# Reading a minibinder interface on a bacterial nucleotidyltransferase domain, edit by edit

The target is a bacterial polymerase beta nucleotidyltransferase domain-containing protein, and the sequence here may be only one domain of it. The wider family is known for enzymes that transfer nucleotides.

Target sequence: MNKIYAEHEISGIVGPILKAYDVNRAWLFGSYARGDASEESDIDLRIEGGQIKGMFGLGRLYDELTSALKKPVDLVTTEALSHKANVHRVSRFRSNIEEEEKLIYEKQEY

The site combines a greasy surface with a few polar and charged points. One helix offers Met55, Phe56, Leu58, Gly59, Tyr62 and Asp63. A neighboring strand, Val73 to Val76, runs into a second patch formed by Leu81, Arg89, Val90 and Phe93, with Phe29 close by in a loop.

The binder is an 83-residue minibinder.

Starting design: SSSSVSSIEIRKLADNALDVLITADDEEEAEELGEKLVEAIAEQNPDYPITPVAHPEDGGFRFHIFIIGGPITDFEFESLLNQ

Modelled complex:
Amino acid sequence: MNKIYAEHEISGIVGPILKAYDVNRAWLFGSYARGDASEESDIDLRIEGGQIKGMFGLGRLYDELTSALKKPVDLVTTEALSHKANVHRVSRFRSNIEEEEKLIYEKQEY
Amino acid sequence: SSSSVSSIEIRKLADNALDVLITADDEEEAEELGEKLVEAIAEQNPDYPITPVAHPEDGGFRFHIFIIGGPITDFEFESLLNQ
Repeated sequence: MNKIYAEHEISGIVGPILKAYDVNRAWLFGSYARGDASEESDIDLRIEGGQIKGMFGLGRLYDELTSALKKPVDLVTTEALSHKANVHRVSRFRSNIEEEEKLIYEKQEY
Repeated sequence: SSSSVSSIEIRKLADNALDVLITADDEEEAEELGEKLVEAIAEQNPDYPITPVAHPEDGGFRFHIFIIGGPITDFEFESLLNQ
């Protein structure tokens, strides 16, 4: 079934998964953050931190997110955006998502 | 040869994604090769972040390499295949 999630529905679905990976924060960006998502829209997520080891760790996280949301996920890590080799390469992308992104998950520290 | 990699198959998965099958026994060696491919793709797509994901598969390792925010062109795709 194609569905357009509300922001809080996405947060509720991804939260337990991100917590299991010890992710620090996650943001929506793209059409879901702007409020113009369609039934065909991917869910665009930026994640920061976590116990994600290499491409295989990211593959497992990707599979869990897509399985739970039943939609394709465009996944970006803060570490990839912040890498010094990429600073000049992705600056337009960073500027665009910084204006639109919405925090949907933050690890609770007591 | 001492390398466990016996083949690398690259194809276009979507306008913004590559599907790479590395036939190999050694996961670490396959991941190192995947990293070199990601670096090459990033060099040719400087405005967009690259997100690689990898999965074990029978006889090898499958990588999906996403170019977030923009499509790979037919010219850039062919350029990548020649590396």

Its helix 1 brings Glu27, Glu31 and Glu35 to the target's Met55 and Phe56. Strand 3, from Thr51 to Pro56, runs along the same target helix, supported by Phe61, Phe63 and Phe66 on strand 4. Pro49 and Ile68, both in loops, cover the second patch. Structures and binding outcomes alike are computed from models, and nothing here has been tested in the lab.

Each round below makes an edit to the reference, meaning the best design so far.

## Round 1: Pro49→Val

With Pro49→Val, predicted binding was essentially unchanged, so the starting design stayed the reference. Pro49 sits in a binder loop, where it touched the target's Val76, Leu81, Val90 and Phe93. Val49 kept only Leu81, and the binder's Val53 lost its contact with Gly59. That shorter contact list would suggest a loss, so the contacts don't explain the tie. Both side chains are small and nonpolar, which may be what counts here.

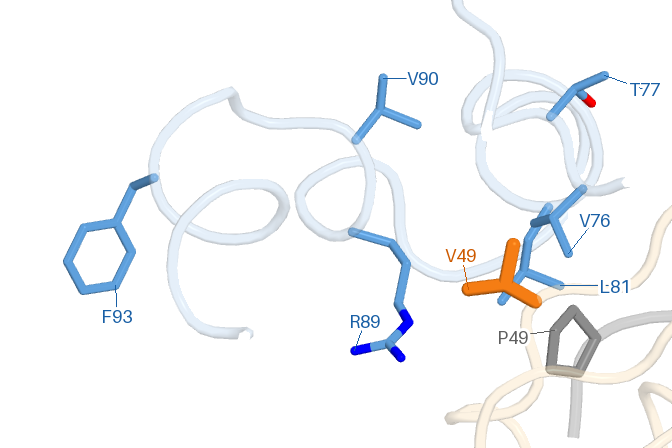
Close-up of Pro49→Val, with the old side chain in gray, the new one in orange and the target's Val76, Thr77, Leu81, Arg89, Val90 and Phe93 in blue. Here and below, any dashes link polar atoms that lie close in one sampled model; only those that persist from model to model count as bonds in the text.

## Round 2: Gly34→Met

Gly34→Met is predicted to impair binding, and the reference did not change. Gly34 is on the binder's helix 1, where it made only slight contact with the target's Met55. The model could not place the Met34 side chain reliably, so its new contacts are unknown. A plausible reason is size: glycine has no side chain, and a long one may not fit so close to the target.

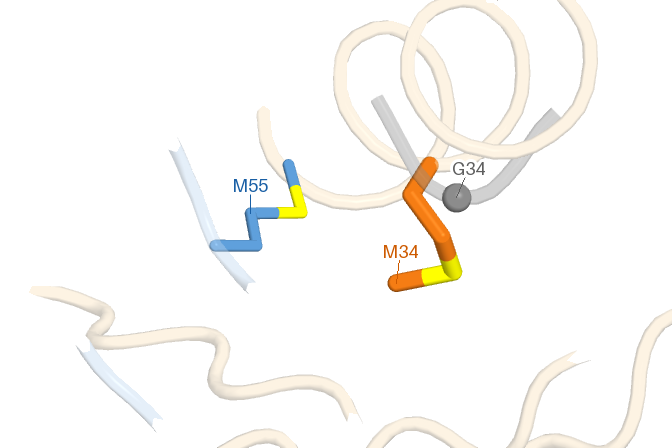
Close-up of Gly34→Met beside the target's Met55.

## Round 3: Glu31→Phe

Glu31→Phe is expected to be a weaker binder than the reference, and it was not kept. On helix 1, the Glu31 side chain hydrogen-bonded to the backbone of the target's Met55 and also lay against Phe56. Phe31 had no dependable position in the model. Phenylalanine's side chain cannot hydrogen-bond as glutamate's does, so losing that polar link probably contributed.

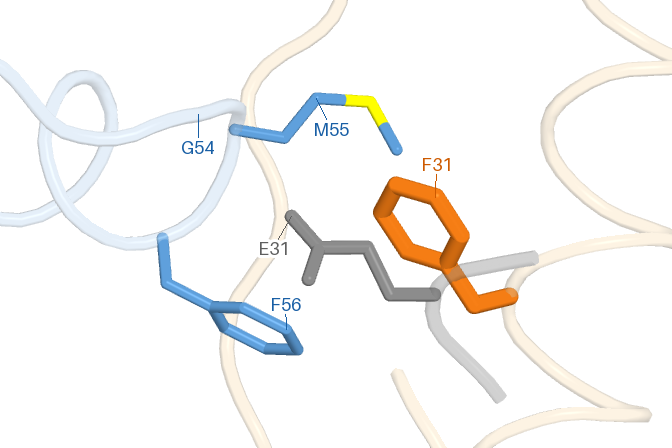
Close-up of Glu31→Phe with the target's Gly54, Met55 and Phe56.

## Round 4: Glu35→Ile

A predicted loss followed Glu35→Ile, leaving the reference as it was. Glu35, one turn further along helix 1, rested against the target's Met55. With Ile35 the model gave no trustworthy placement, so whether that contact survived is unclear. The edit swaps a charged, flexible side chain for a greasy, branched one, and the site seems to prefer the former even next to a methionine.

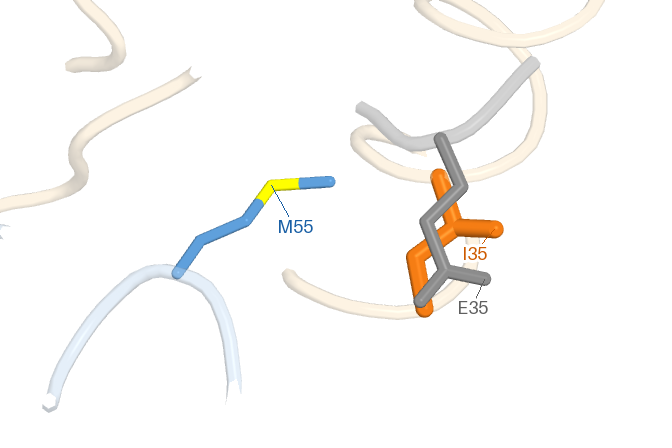
Close-up of Glu35→Ile and the target's Met55.

## Round 5: Ile68→Phe

Ile68→Phe is predicted to impair binding, so Ile68 stayed in the reference. This binder loop residue reached four target residues: Phe29, Asp74, Val76 and Phe93. The position of Phe68 was uncertain in the model. Both side chains are hydrophobic, so greasiness is not the difference; the larger, flat ring may simply be too big for a spot that isoleucine already filled.

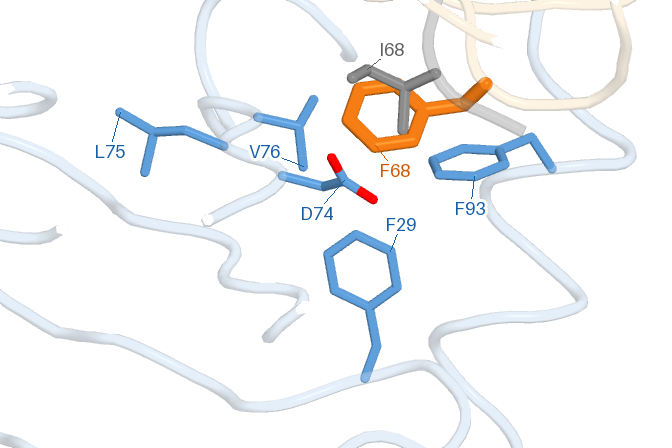
Close-up of Ile68→Phe with the target's Phe29, Asp74, Leu75, Val76 and Phe93.

## Round 6: Glu31→Met

For Glu31→Met, predicted binding was reduced relative to the same reference. Glu31 again gave up its side-chain hydrogen bond to the backbone of the target's Met55, along with its contact with Phe56, and Met31 could not be placed with confidence. Methionine is flexible and unbranched, rather like glutamate, but it has no charge. The result therefore fits the idea that polarity matters here, as it did with phenylalanine.

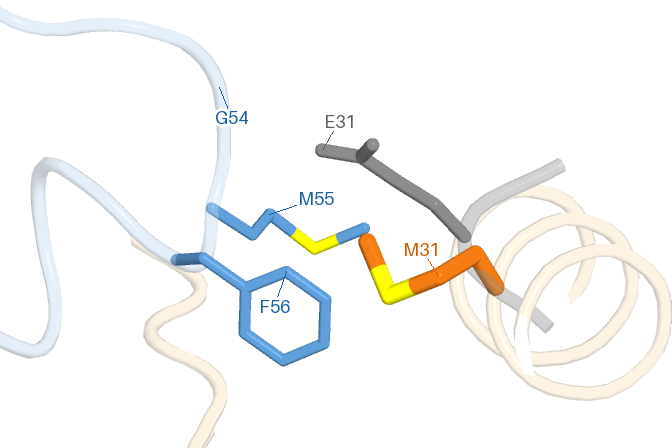
Close-up of Glu31→Met with the target's Gly54, Met55 and Phe56.

## Round 7: His55→Phe

His55→Phe is predicted to improve binding, and it became the new reference. In strand 3, His55 had touched the target's Gly59 and Asp63 and hydrogen-bonded to Asp63. Phe55 gave up the hydrogen bond but kept both contacts and added Tyr62. The binder's Ile68 lost its contact with Val76. The likely benefit is a larger hydrophobic ring against the target helix, worth more than the polar link it replaced.

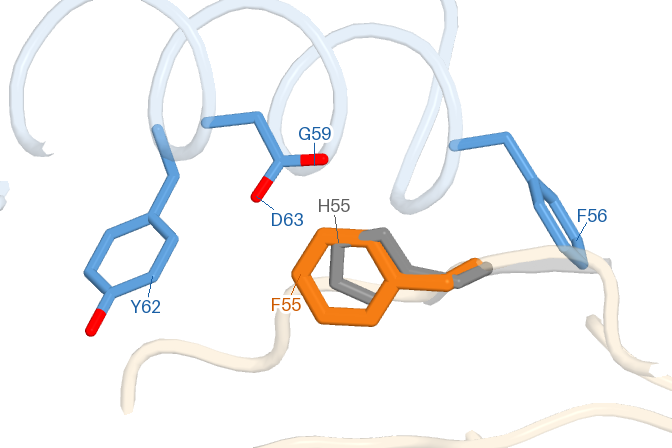
Close-up of His55→Phe with the target's Phe56, Gly59, Tyr62 and Asp63.

## Round 8: Phe66→Ala

Phe66→Ala brought a large predicted loss, and the Phe55 design remained the reference. Phe66, on strand 4, lay against the target's Tyr62. The model gave no reliable interface placement for Ala66. Alanine has only a methyl group, so the simplest inference is that the edit left too little side chain to cover the tyrosine.

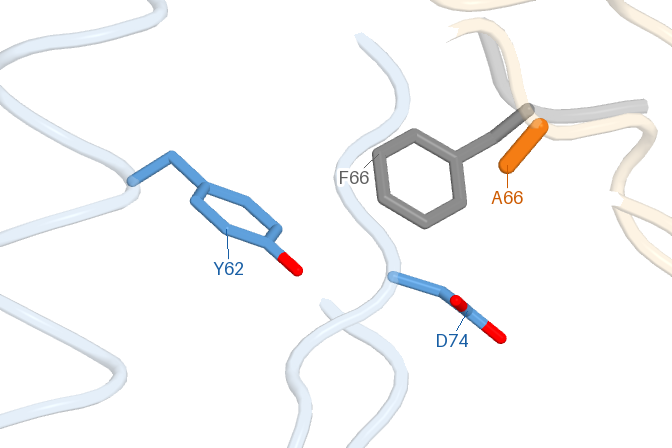
Close-up of Phe66→Ala with the target's Tyr62 and Asp74.

## Round 9: Val53→Tyr

Val53→Tyr is expected to hurt binding badly, and it was not carried forward. Val53 sits in strand 3, where it touched the target's Leu58, Gly59 and Tyr62. Tyr53 had no settled position in the model. Tyrosine is much bulkier than valine, and there may be no room for it between the strand and the target.

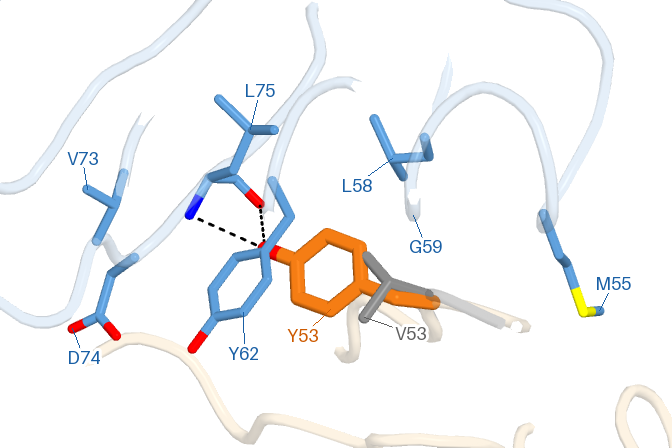
Close-up of Val53→Tyr with the target's Met55, Leu58, Gly59, Tyr62, Val73, Asp74 and Leu75.

## Round 10: Phe55→Tyr

Phe55→Tyr left predicted binding about level with the reference, which kept Phe55. The tyrosine still touched the target's Gly59 and Asp63 and gained a hydrogen bond to Asp63, but it lost the contact with Tyr62. Those changes may roughly cancel. Either way, the aromatic ring was preserved, and so was the predicted binding.

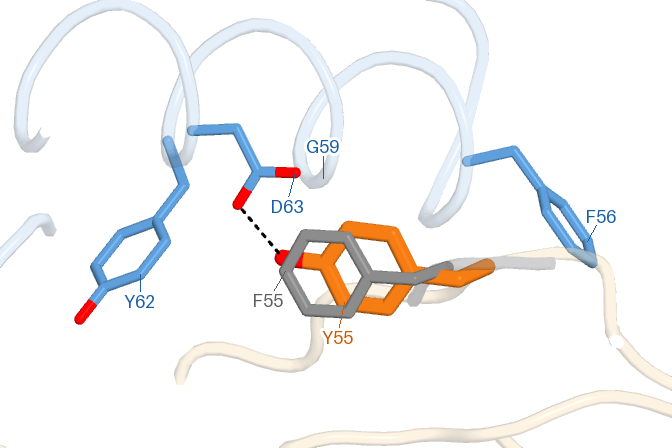
Close-up of Phe55→Tyr with the target's Phe56, Gly59, Tyr62 and Asp63.

## Round 11: Phe66→Met

Phe66→Met gave a predicted gain and became the new reference. Met66 still lay against the target's Tyr62, as Phe66 had. Nearby, the binder's His64 now touched Tyr62 and hydrogen-bonded to it. Methionine is long enough to maintain the contact that alanine could not be relied on to make, and its flexibility may suit the tyrosine better than a rigid ring.

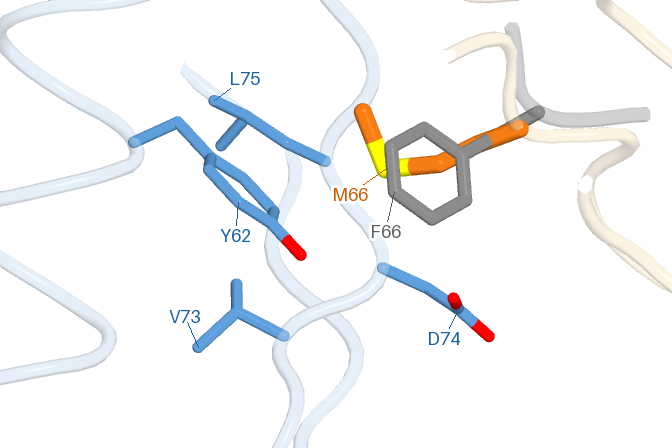
Close-up of Phe66→Met with the target's Tyr62, Val73, Asp74 and Leu75.

## Round 12: Pro52→Met

Pro52→Met is predicted to impair binding, so the Phe55 and Met66 design stayed the reference. Pro52, in strand 3, touched the target's Met55, and Met52 did too. The backbone of the binder's Ala42 even gained a hydrogen bond to Arg89, while Pro49 lost Val76. This mixed picture does not account for the loss. One possibility is that proline's rigidity helps hold the strand in shape.

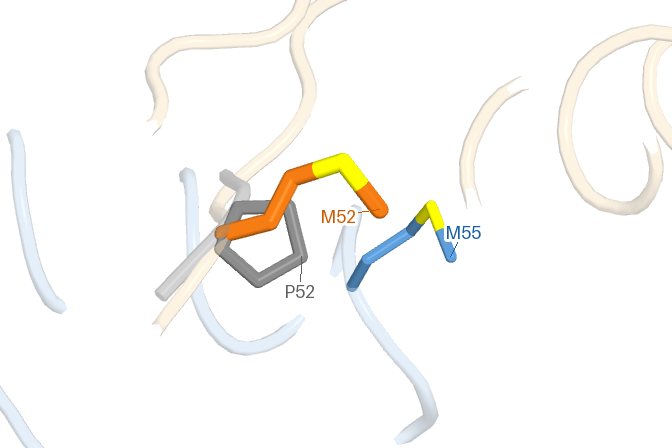
Close-up of Pro52→Met and the target's Met55.

## Round 13: Ala54→Trp

With Ala54→Trp came a large predicted loss, and the reference was retained. Ala54 lies in the middle of strand 3, paired backbone to backbone with the target's Met55 and touching Met55 and Phe56. Trp54 could not be placed reliably. Tryptophan is the largest side chain, and it probably cannot fit where the two backbones come this close.

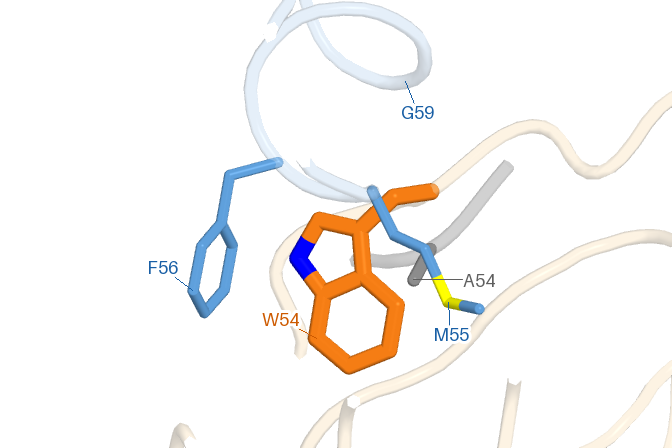
Close-up of Ala54→Trp with the target's Met55, Phe56 and Gly59.

## Round 14: Pro52→Phe

Pro52→Phe is expected to be a much weaker binder than the reference, and Pro52 stayed. Phe52 still touched the target's Met55. Elsewhere the binder gained a salt bridge from Glu39 to Lys84 and a hydrogen bond from the backbone of Ile50 to Asn86. Pro49 lost Val76, and Thr51 exchanged Leu75 for Val76. The gains make the contact list a poor explanation; losing the rigid proline remains a reasonable suspicion.

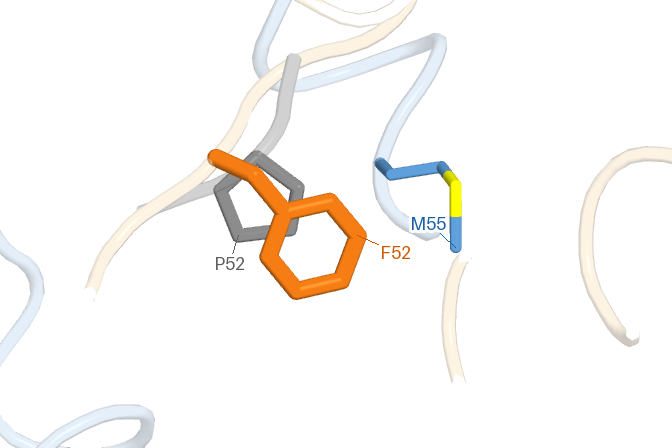
Close-up of Pro52→Phe and the target's Met55.

## Round 15: Phe55→Leu

Predicted binding was reduced by Phe55→Leu, and the reference did not change. In the current reference, Phe55 touched the target's Gly59 and Asp63. Leu55 kept Gly59 only, and the binder's Pro56 lost its contact with Phe56. Leucine is hydrophobic but smaller and not aromatic, so it probably covers less of this part of the helix.

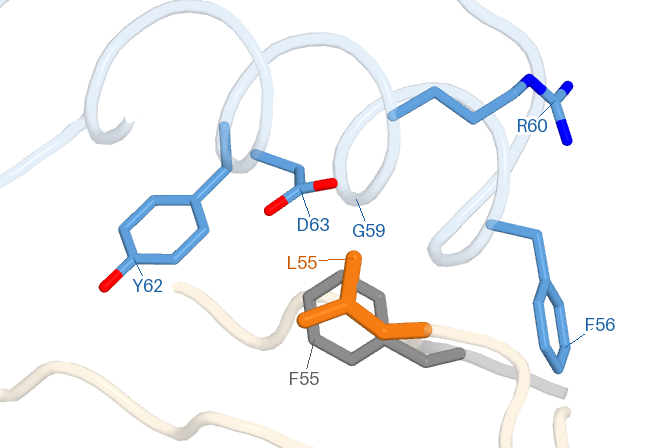
Close-up of Phe55→Leu with the target's Phe56, Gly59, Arg60, Tyr62 and Asp63.

## Round 16: Phe55→Met

Phe55→Met also brought a predicted loss, leaving Phe55 in the reference. Met55 of the binder touched the same two target residues, Gly59 and Asp63, so the contacts alone don't show what went wrong. What methionine lacks is the aromatic ring, and that is the likeliest reason, given how phenylalanine and tyrosine fared here.

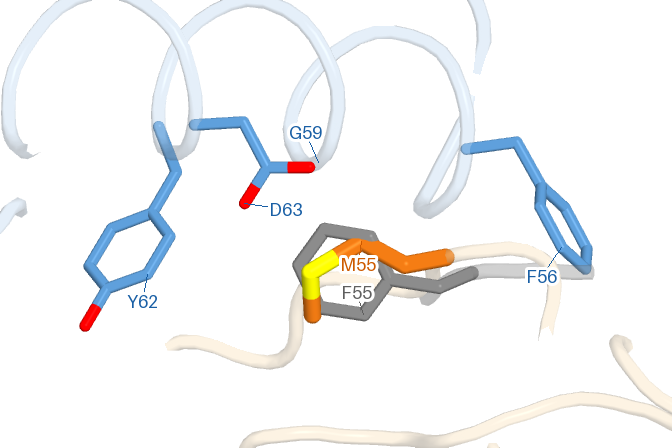
Close-up of Phe55→Met with the target's Phe56, Gly59, Tyr62 and Asp63.

## Round 17: Pro49→Val on the current reference

Pro49→Val, now alongside Phe55 and Met66, left predicted binding much the same, and Pro49 was kept. Val49 touched the target's Val76, Leu81 and Phe93, exchanging Val90 for Ala80. The binder's Phe55 gained Tyr62, while Ile68 gained Val76 and lost Asp74. One small nonpolar side chain again seems to do about as well as the other.

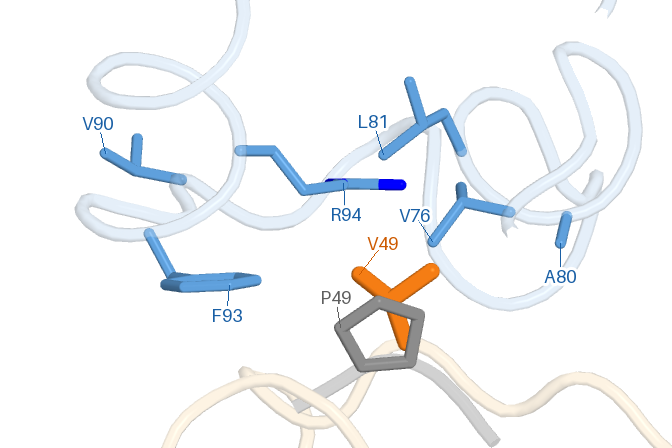
Close-up of Pro49→Val with the target's Val76, Ala80, Leu81, Val90, Phe93 and Arg94.

## Round 18: Ala54→Gly

Ala54→Gly is predicted to improve binding, and it became the new reference. Gly54 kept the backbone pairing with the target's Met55 but gave up the side-chain contacts with Met55 and Phe56. Around it, Phe55 regained Tyr62, Phe63 reached Phe56, and the backbone of Tyr48 hydrogen-bonded to Arg89. His64 lost both its links to Tyr62. Removing even a methyl group may let the strand settle better against the target.

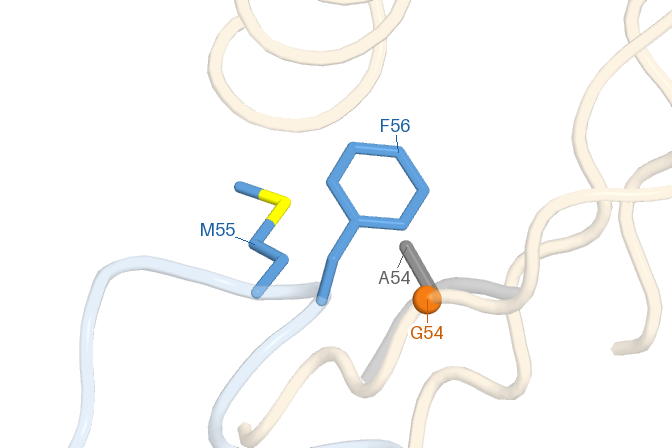
Close-up of Ala54→Gly with the target's Met55 and Phe56.

## Round 19: Pro52→Ala

Pro52→Ala caused a large predicted loss, so the reference kept its proline. Ala52 still touched the target's Met55, but Glu31 no longer did, Pro49 lost Val76, and the backbone hydrogen bond from Tyr48 to Arg89 disappeared. Alanine is small yet lacks proline's ring, which again points to rigidity, rather than size alone, as the useful property.

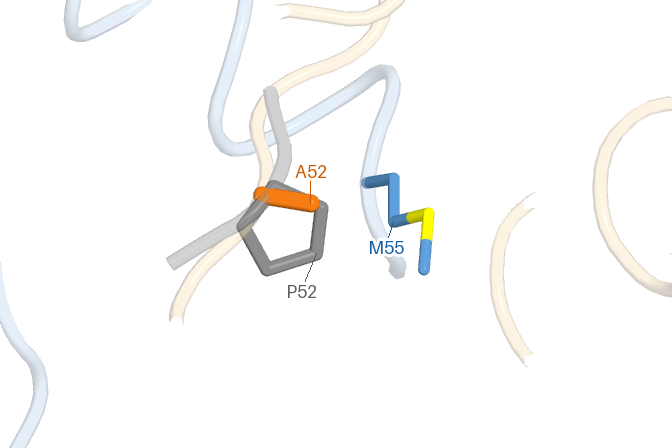
Close-up of Pro52→Ala and the target's Met55.

## The design that came out on top

The best design overall carries His55→Phe + Phe66→Met + Ala54→Gly. It is predicted to bind far better than the starting design.

Final design: SSSSVSSIEIRKLADNALDVLITADDEEEAEELGEKLVEAIAEQNPDYPITPVGFPEDGGFRFHIMIIGGPITDFEFESLLNQ

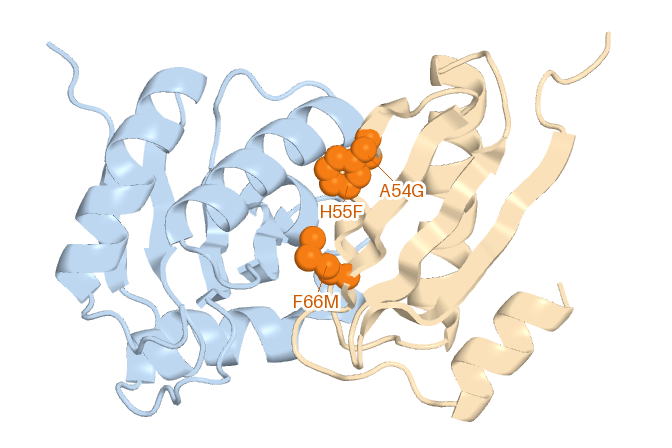
The whole final complex, with the target in pale blue, the binder in pale orange and the side chains that differ from the start as orange spheres.

## What this target wants from a binder

The predictions favor a strand laid closely along the target's Met55 to Asp63 helix, and each position on it has its own demands. Position 54 wants almost nothing: glycine did better than alanine, and tryptophan did far worse. Position 55 wants an aromatic ring against Gly59, Asp63 and, in some models, Tyr62. Phenylalanine and tyrosine were about equal, while histidine, leucine and methionine all fell short of phenylalanine. Since histidine is aromatic too, a ring alone is not enough; a larger, less polar one seems to be needed.

At position 52, keep proline. Methionine, phenylalanine and alanine all lost ground while still touching Met55, so contact there is no guarantee, and rigidity is only the best guess. At position 53, valine is the safer choice over bulky tyrosine.

Next to the target's Tyr62, position 66 favors a flexible, medium-to-long hydrophobic side chain: methionine beat phenylalanine, and alanine was much worse than phenylalanine. Over the second patch, isoleucine at 68 was preferred to phenylalanine, while position 49 accepted proline or valine equally.

On helix 1, avoid swapping the glutamates for greasy side chains just because Met55 and Phe56 are greasy. Glu31 can reach Met55's backbone, and both hydrophobic replacements were predicted to be worse; the single edit at Glu35 pointed the same way. Gly34 is best left small. The final model also has backbone hydrogen bonds from Asn45, Pro46 and Tyr48 to the target's Arg89, and a side-chain one from Asn16 to Asp74. None of those four binder positions was edited, so their importance remains an open question.